Biochemist: How does a small protein grip a site that mixes arginines and lysines with exposed hydrophobic side chains? It has to accommodate the charges and cover the greasy patches, while paying for every polar group it takes out of water. Our target is the RNA 2',3'-cyclic phosphodiesterase from Desulfonatronospira.

The target sequence is: MRIFFGIPLPEVYQQMLGQARNEWKKRFRSRLSWTRPGNWHITLRFLGEVQDDLLPQVKVCLDRVEFEDFCLQGSKSGYFGSAGQYRVAWLGVDGEVQKLMNLARTLEKELEGFGFEPEKRPFKAHLTLARIKNFVADDPWKEFSDYVENMGWPEFNAERINLWQSRLTPAGPEYSVLAHKPLHRSGAG

The starting binder, a 63-residue minibinder, is: QKEEDEEEYEELEEEYRELLKEYNELKKSGGGSEDAFFIDELKEDLEELKFQLEYLRKKLERR

The two are predicted to dock like this:
């Protein structure tokens, strides 16, 4: 099964991201694969295809994570890419980003203890808005990123880690929650 | 319908080959800071394209 760890977004983020998609999905000549409404999230670790009989071990790794909750906020928008082409449109994350990075490291240490290959790439906190196919340089890229980063993203509390299954369908990926781990409430009063 | 599906298959197959080449080149250059951030998204795209190619291939074989 294809599985990943991530932080779910509050409903208001799903609504705002859906608004951005609906407003912009027909304004590009480039072919975009938008994240499906309801599927936006922050990925902590993608595991890829994992044998079903290893799922209990993955759940134990999740259960061993002990971490306090923390606040995050959508920030800037931009693009990843190579060779002069954009490949990913993203919303950046601000707030207690160092805590988010430390959480990702904590999860990696638990996974490494069970023999999963360590993630060697640096962690960058973001949400994928769309993957970009057939890039057209003259599309309104700056106008879109300006629109997204000026939407007024509310602060939210990262309260849990989800373990998601991704199932591919002809209509795109479908996510289901296999397990979750609540984060400990901090004295953020 | 069949001709449209065959055209879609050929277009997706070409897209898959181009994306696979890009993915493999990014993997070979190691995890350079900016290039490393979207390798997972590229891998997800490849898996989605592979699924769509298999779906269309089976549809074309059924006639």
């Amino acid at each position: 099964m294809r599985i990943f760890f991530g932080i779910p977004l509050p409903e208001v983020y799903q609504q705002m991201l859906g608004q951005a998609r609906n407003e912009w999905k027909k304004r590009f000549r480039s072919r975009l694969s938008w994240t499906r409404p309801g599927n936006w999230h922050i990925t902590l670790r993608f595991l890829g295809e994992v044998q079903d009989d290893l799922l209990p071990q993955v759940k134990v790794c999740l259960d061993r994570v002990e971490f306090e909750d923390f606040c995050l906020q959508g920030s800037k928008s931009g693009y990843f890419g190579s060779a002069g082409q954009y490949r990913v449109a993203w919303l950046g994350v601000d707030g207690e980003v160092q805590k988010l990075m430390n959480l990702a490291r904590t999860l990696e240490k638990e996974l490494e203890g069970f023999g999963f290959e360590p993630e060697k790439r640096p962690f960058k906190a973001h949400l994928t808005l769309a993957r970009i196919k057939n890039f057209v340089a003259d599309d309104p890229w700056k106008e879109f990123s300006d629109y997204v980063e000026n939407m007024g993203w509310p602060e939210f509390n990262a309260e849990r880690i989800n373990l998601w299954q991704s199932r591919l369908t002809p209509a795109g990926p479908e996510y289901s929650v296999l397990a979750h781990k609540p984060l400990h409430r901090s004295g953020a009063g | 319908q069949k001709e449209e599906d065959e055209e879609e298959y050929e277009e997706l197959e070409e897209e898959y080959r181009e994306l696979l080449k890009e993915y493999n080149e990014l993997k070979k250059s190691g995890g350079g800071s900016e290039d490393a951030f979207f390798i997972d998204e590229l891998k997800e795209d490849l898996e989605e394209l592979k699924f769509q190619l298999e779906y269309l291939r089976k549809k074309l074989e059924r006639r």

Structural biologist: The structures here are computed, and every gain or loss in binding is a prediction rather than a measurement. The binder has two helices joined by a loop, with the second helix making most of the contacts. Each candidate is compared with the reference, the best design so far.

Biochemist: What happens with E22D+I39D?

Structural biologist: It ranks about level with the starting design, which remains the reference. In the first helix, the binder's Glu22 hydrogen-bonds to the target's Ser82 and lies against Arg87, forming a salt bridge. The shorter aspartate keeps only the bridge. In the second helix, Asp39 turns a glancing contact with the target's Arg121 into a salt bridge. Gains and losses may cancel, though the replacements are not tested separately.

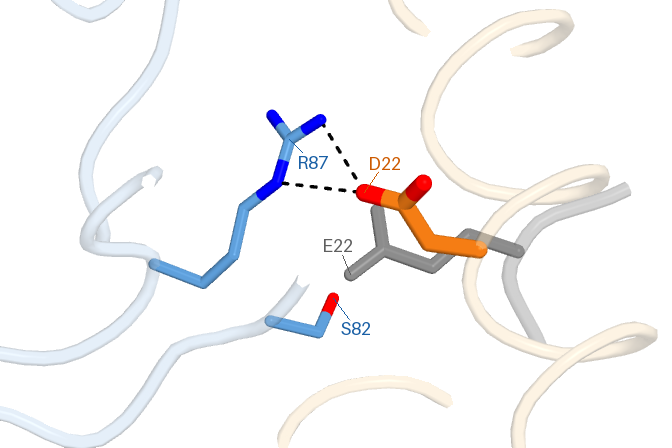
E22D is shown near the target's Ser82 and Arg87, with the old side chain gray, the new one orange and target residues blue. Throughout, dashed lines are the polar contacts of just the one model drawn; the text counts only contacts that most of the models share.

Biochemist: And L12Y, in the first helix?

Structural biologist: The ranking is essentially unchanged, so it is not kept. The binder's Leu12 only grazes the target's Arg31, and tyrosine finds no lasting partner on the target. The larger ring seems to have little to work with here.

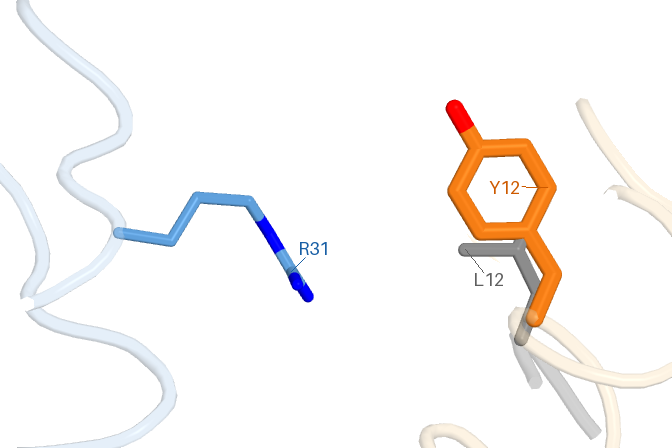
L12Y is shown with the target's Arg31.

Biochemist: What about F38M, in the second helix?

Structural biologist: This is computed to be roughly neutral, and phenylalanine stays. The binder's Phe38 rests against the target's Phe80, Gly81, Ser82 and Arg87. Methionine covers the same patch except for Ser82, suggesting that a flexible hydrophobic chain can stand in for the ring.

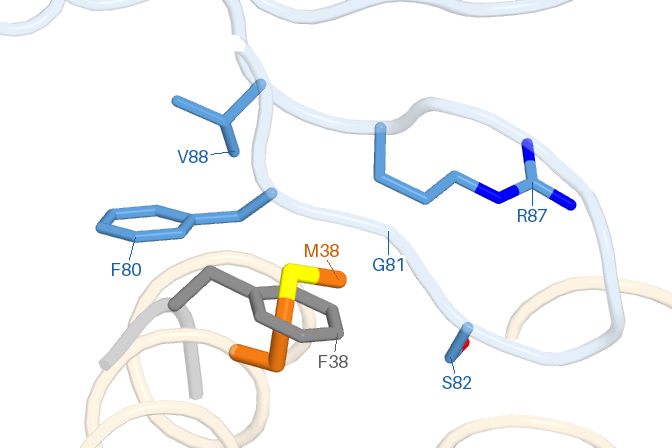
F38M is shown with the target's Phe80, Gly81, Ser82, Arg87 and Val88.

Biochemist: How does E41L+E44Y+E47D fare?

Structural biologist: It ranks lower and is dropped. All three positions are on the binder's second helix. In the reference, Glu41 touches the target's Val88 and Arg131 and hydrogen-bonds to Thr128, Glu44 lies against Phe46, and Glu47 pairs with Arg2. The candidate cannot be placed reliably on the target, so its contacts are unknown. Removing acids from a basic site could be costly, but no single replacement can be blamed.

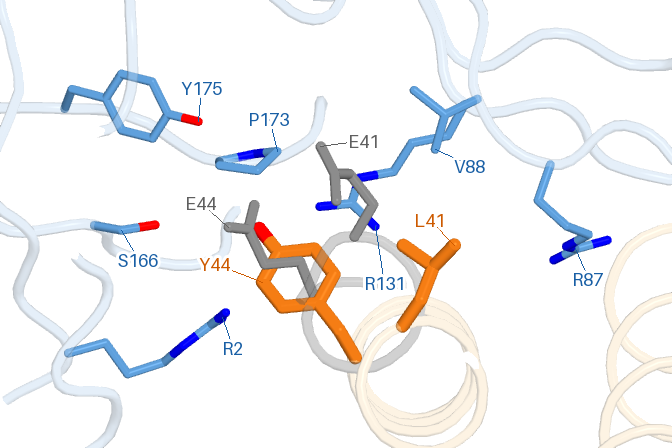
E41L and E44Y are shown with target residues including Arg2, Val88 and Arg131.

Biochemist: What does G31P+F37Q do?

Structural biologist: The pair ranks higher and becomes the reference. The binder's Gly31, in the loop, has no stable target contact, while proline brushes the target's Arg121. Phe37, on the second helix, lies against the target's Phe80, Pro122 and Lys124, whereas glutamine sits against Phe123 and Lys124. Elsewhere, the binder's Glu15 gains a hydrogen bond to Asn134, Leu19 reaches Arg87, and Asp45 switches its salt bridge from Arg131 to Lys133. Proline may stiffen the loop, and glutamine may suit a partly exposed spot, but the credit belongs to the pair.

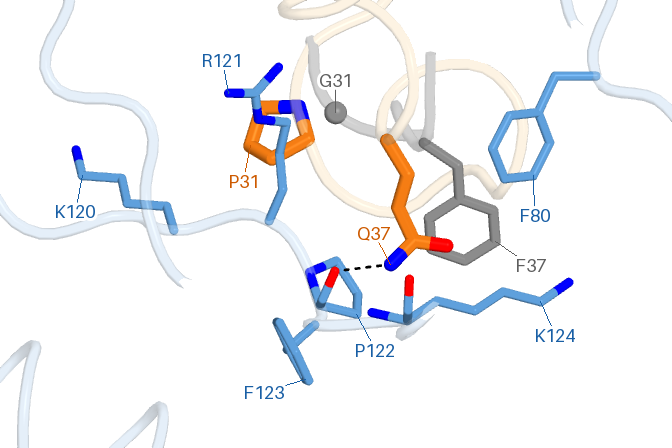
F37Q and G31P are shown with the target's Phe80 and the stretch from Lys120 to Lys124.

Biochemist: And E41D+L49K, both in the second helix?

Structural biologist: It comes out about even, so neither is carried forward. In this reference, the binder's Glu41 touches the target's Val88, hydrogen-bonds to His126 and Thr128, and forms a salt bridge with Arg131. Aspartate preserves those interactions, suggesting that a shorter acid can serve. The binder's Leu49 rests against the target's Lys133, and lysine instead brings a positive charge near Lys133 and Arg31, with no evident net penalty.

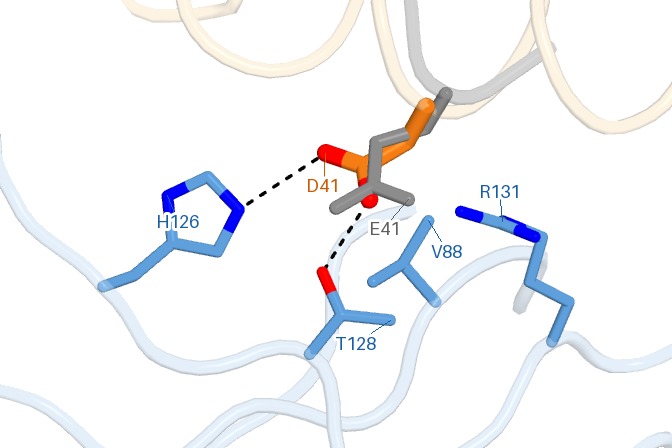
E41D is shown with the target's Val88, His126, Thr128 and Arg131.

Biochemist: What comes of F51I?

Structural biologist: It is computed to be unfavorable, and Phe51 stays. This ring, on the binder's second helix, spans the target's Leu168, Thr169 and Pro170. Isoleucine retains Leu168 and Pro170 but loses Thr169, and the binder's neighboring Gln52 loses its hydrogen bond to the Thr169 backbone. A broad, flat side chain probably covers this surface better than a smaller, branched one.

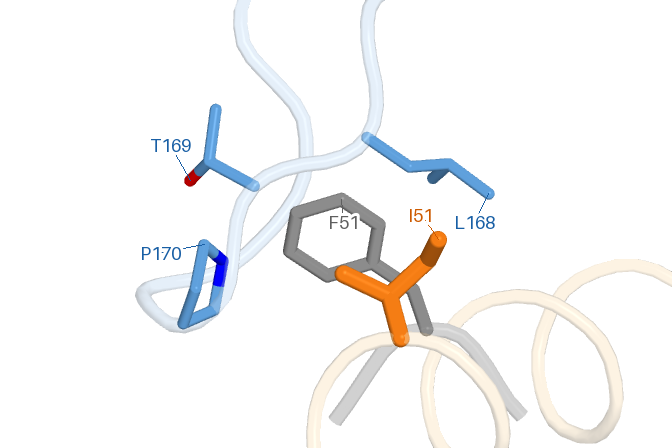
F51I is shown with the target's Leu168, Thr169 and Pro170.

Biochemist: How about E15I+E22D+F51K?

Structural biologist: That candidate ranks far lower and is set aside. It has no dependable binding arrangement, so I can only describe what the replacements disturb. In the first helix, the binder's Glu15 pairs with the target's Arg31, touches Lys133 and hydrogen-bonds to Asn134, and isoleucine cannot make the polar interactions. Glu22, beside the target's Ser82 and Arg87, is shortened, and a charged chain replaces the ring at 51. E22D appeared earlier in a neutral pair, which casts suspicion on the other two without settling it.

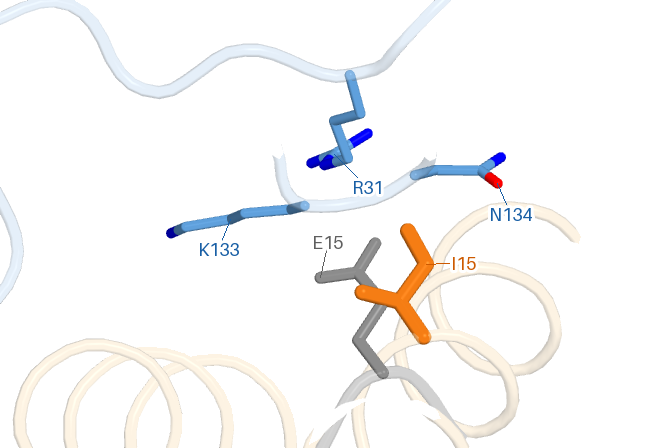
E15I is shown with the target's Arg31, Lys133 and Asn134.

Biochemist: What does E41L do alone?

Structural biologist: It ranks below the reference, so glutamate is retained. Leucine still touches the target's Val88, but gives up the hydrogen bonds to His126 and Thr128 and the salt bridge to Arg131. The binder's Asp45 picks up a bridge to Arg131, apparently without making up the loss. Hydrophobic contact seems insufficient among these polar groups.

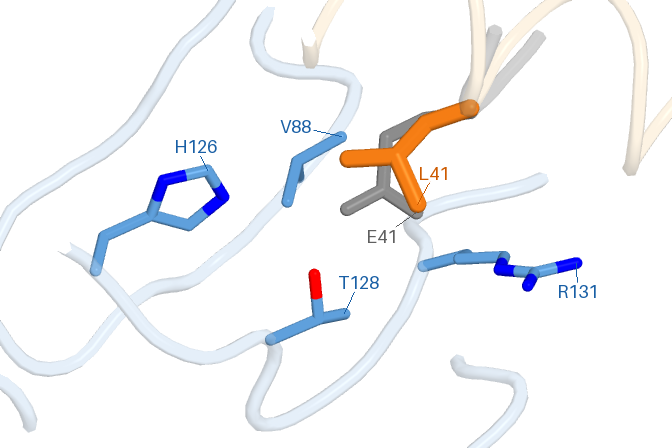
E41L is shown with the target's Val88, His126, Thr128 and Arg131.

Biochemist: And P31L+F51L?

Structural biologist: This is computed to be strongly unfavorable, and the reference stands. The binder gives up the loop proline near the target's Arg121 and the ring spanning Leu168 to Pro170, and the model yields no trustworthy complex from which to read new contacts. A looser loop and poorer coverage of that patch are both plausible causes, but I cannot separate them.

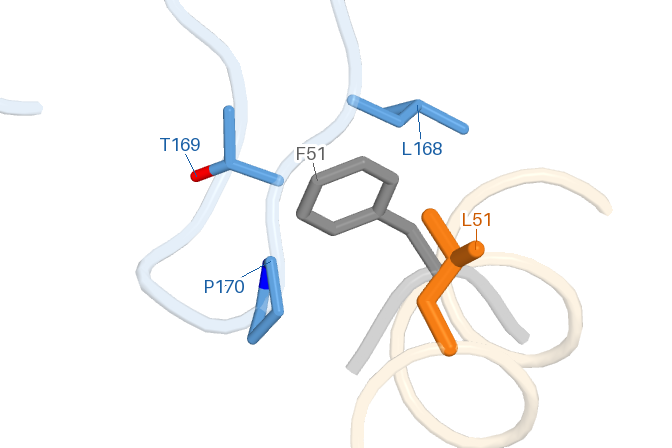
F51L is shown with the target's Leu168, Thr169 and Pro170.

Biochemist: Where does E41S rank?

Structural biologist: Lower, so it is not adopted. Serine only skims the target's Val88 and Arg131, with none of glutamate's hydrogen bonds or its salt bridge. It is polar, but short and uncharged. Together with leucine and aspartate, this suggests that the position needs a carboxylate within reach of the target's His126, Thr128 and Arg131.

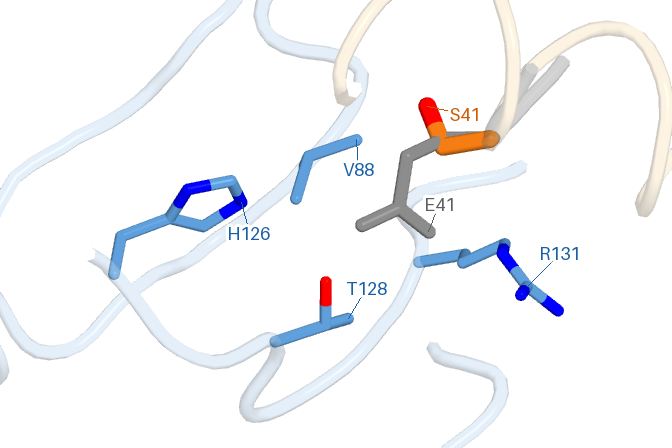
E41S is shown with the target's Val88, His126, Thr128 and Arg131.

Biochemist: What about F38Y+E41V+E47D?

Structural biologist: The combination is computed to be unfavorable and is discarded. The binder's Tyr38 adds hydrogen bonds to the target's Ser82 and Arg87 but loses phenylalanine's contacts with Phe80 and Val88. Asp47 keeps the salt bridge to the target's Arg2. Val41 touches only Val88, forfeiting the polar network. That loss fits the other results at 41, though the effects of the other replacements remain unresolved.

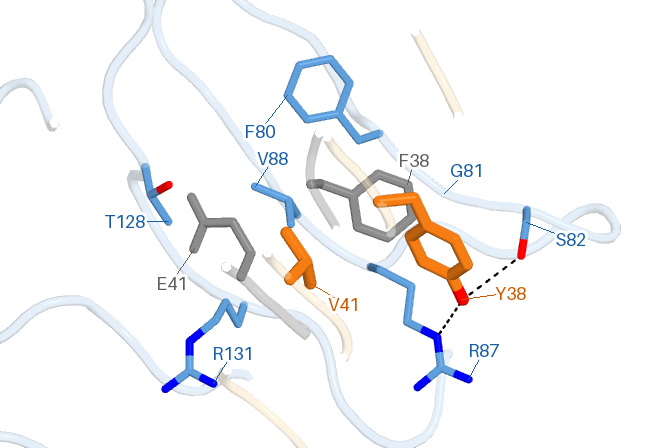
F38Y and E41V are shown with target residues including Phe80, Ser82, Arg87, Val88, Thr128 and Arg131.

Biochemist: How does D45S fare, in the second helix?

Structural biologist: It ranks higher and takes over as the reference. The binder's Asp45 lies against the target's Arg131 and forms a salt bridge with Lys133. Serine simply touches Lys133, which now pairs with the binder's Glu48. The binder's Leu12 and Glu15 settle against Arg31, while Glu44 and Glu47 lose bridges to Arg131 and Arg2, respectively, and Glu15 loses its hydrogen bond to Asn134. These contacts do not clearly explain the gain. Perhaps removing a charge eases repulsion among the binder's closely spaced acids.

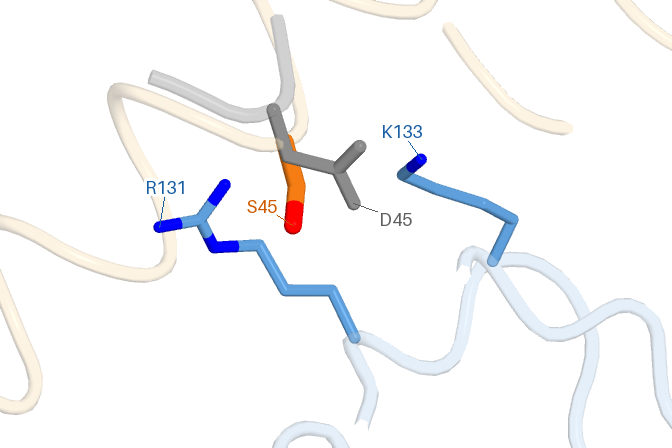
D45S is shown with the target's Arg131 and Lys133.

Biochemist: And E8K+L19M+E44Q?

Structural biologist: This set is computed to be favorable, making it the new reference. In the binder's first helix, Glu8 has no persistent target contact, and lysine puts a like charge near the target's Arg31, hardly an obvious benefit. Met19 keeps leucine's contact with the target's Arg87 and also reaches Lys133. In the second helix, Gln44 still lies against the target's Phe46 and Arg131, trading glutamate's salt bridge with Arg2 for a hydrogen bond to Arg131. The binder's Glu47 regains its bridge to Arg2. Wider nonpolar contact and less crowding of acids may both help, but none of the replacements is isolated.

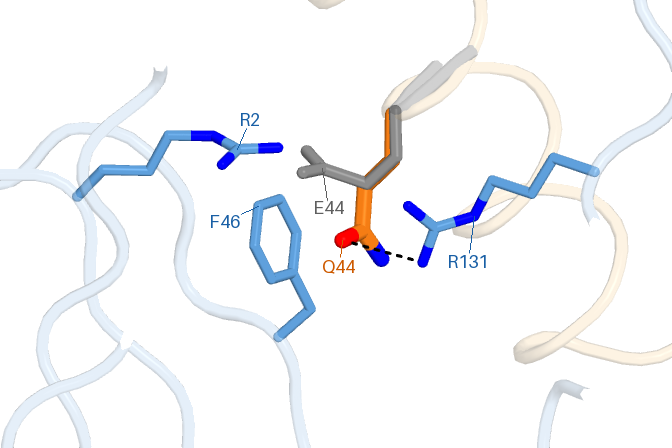
E44Q is shown with the target's Arg2, Phe46 and Arg131.

Biochemist: What does D35H do in the loop?

Structural biologist: It leaves the ranking about where it is, and Asp35 stays. Either side chain rests against the target's Lys124, so that contact does not appear to depend on a negative charge.

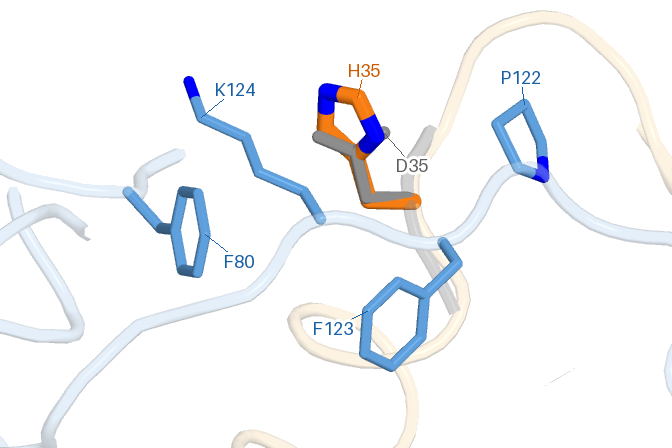
D35H is shown with the target's Phe80, Pro122, Phe123 and Lys124.

Biochemist: Which design is best overall?

Structural biologist: The one carrying E8K+L19M+G31P+F37Q+E44Q+D45S. It ranks far higher than the start, and its interface is predicted with confidence.

Its sequence is: QKEEDEEKYEELEEEYREMLKEYNELKKSGPGSEDAQFIDELKQSLEELKFQLEYLRKKLERR

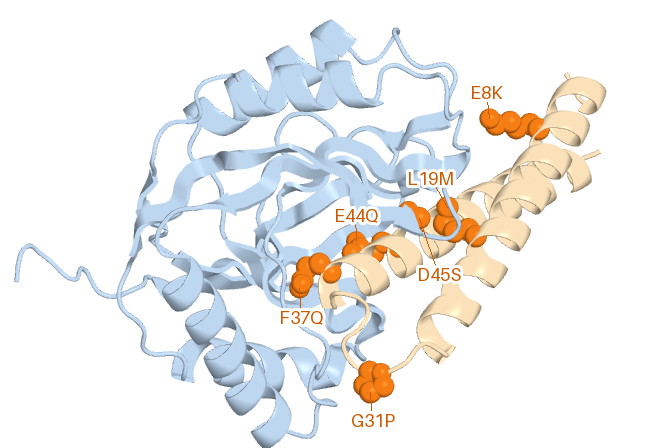
The final complex is shown with the target pale blue, the binder pale orange and the side chains that differ from the start as orange spheres.

Biochemist: So what does this target want from a binder?

Structural biologist: The predictions favor a carboxylate at binder position 41, facing the target's His126, Thr128 and Arg131, and phenylalanine at 51, covering Leu168 to Pro170. At 38, either phenylalanine or methionine suits the patch around the target's Phe80 and Arg87. The binder's Glu15, Glu22, Glu47 and Glu48 supply further salt bridges, though their individual worth is untested.

More acid is not always favored, since position 45 does better with serine than with aspartate. Pro31 with Gln37 is favored as a pair, and Lys8, Met19 and Gln44 as a set. The predictions argue against hydrophobic or small neutral side chains at 41, and against trading the ring at 51 for a smaller aliphatic chain.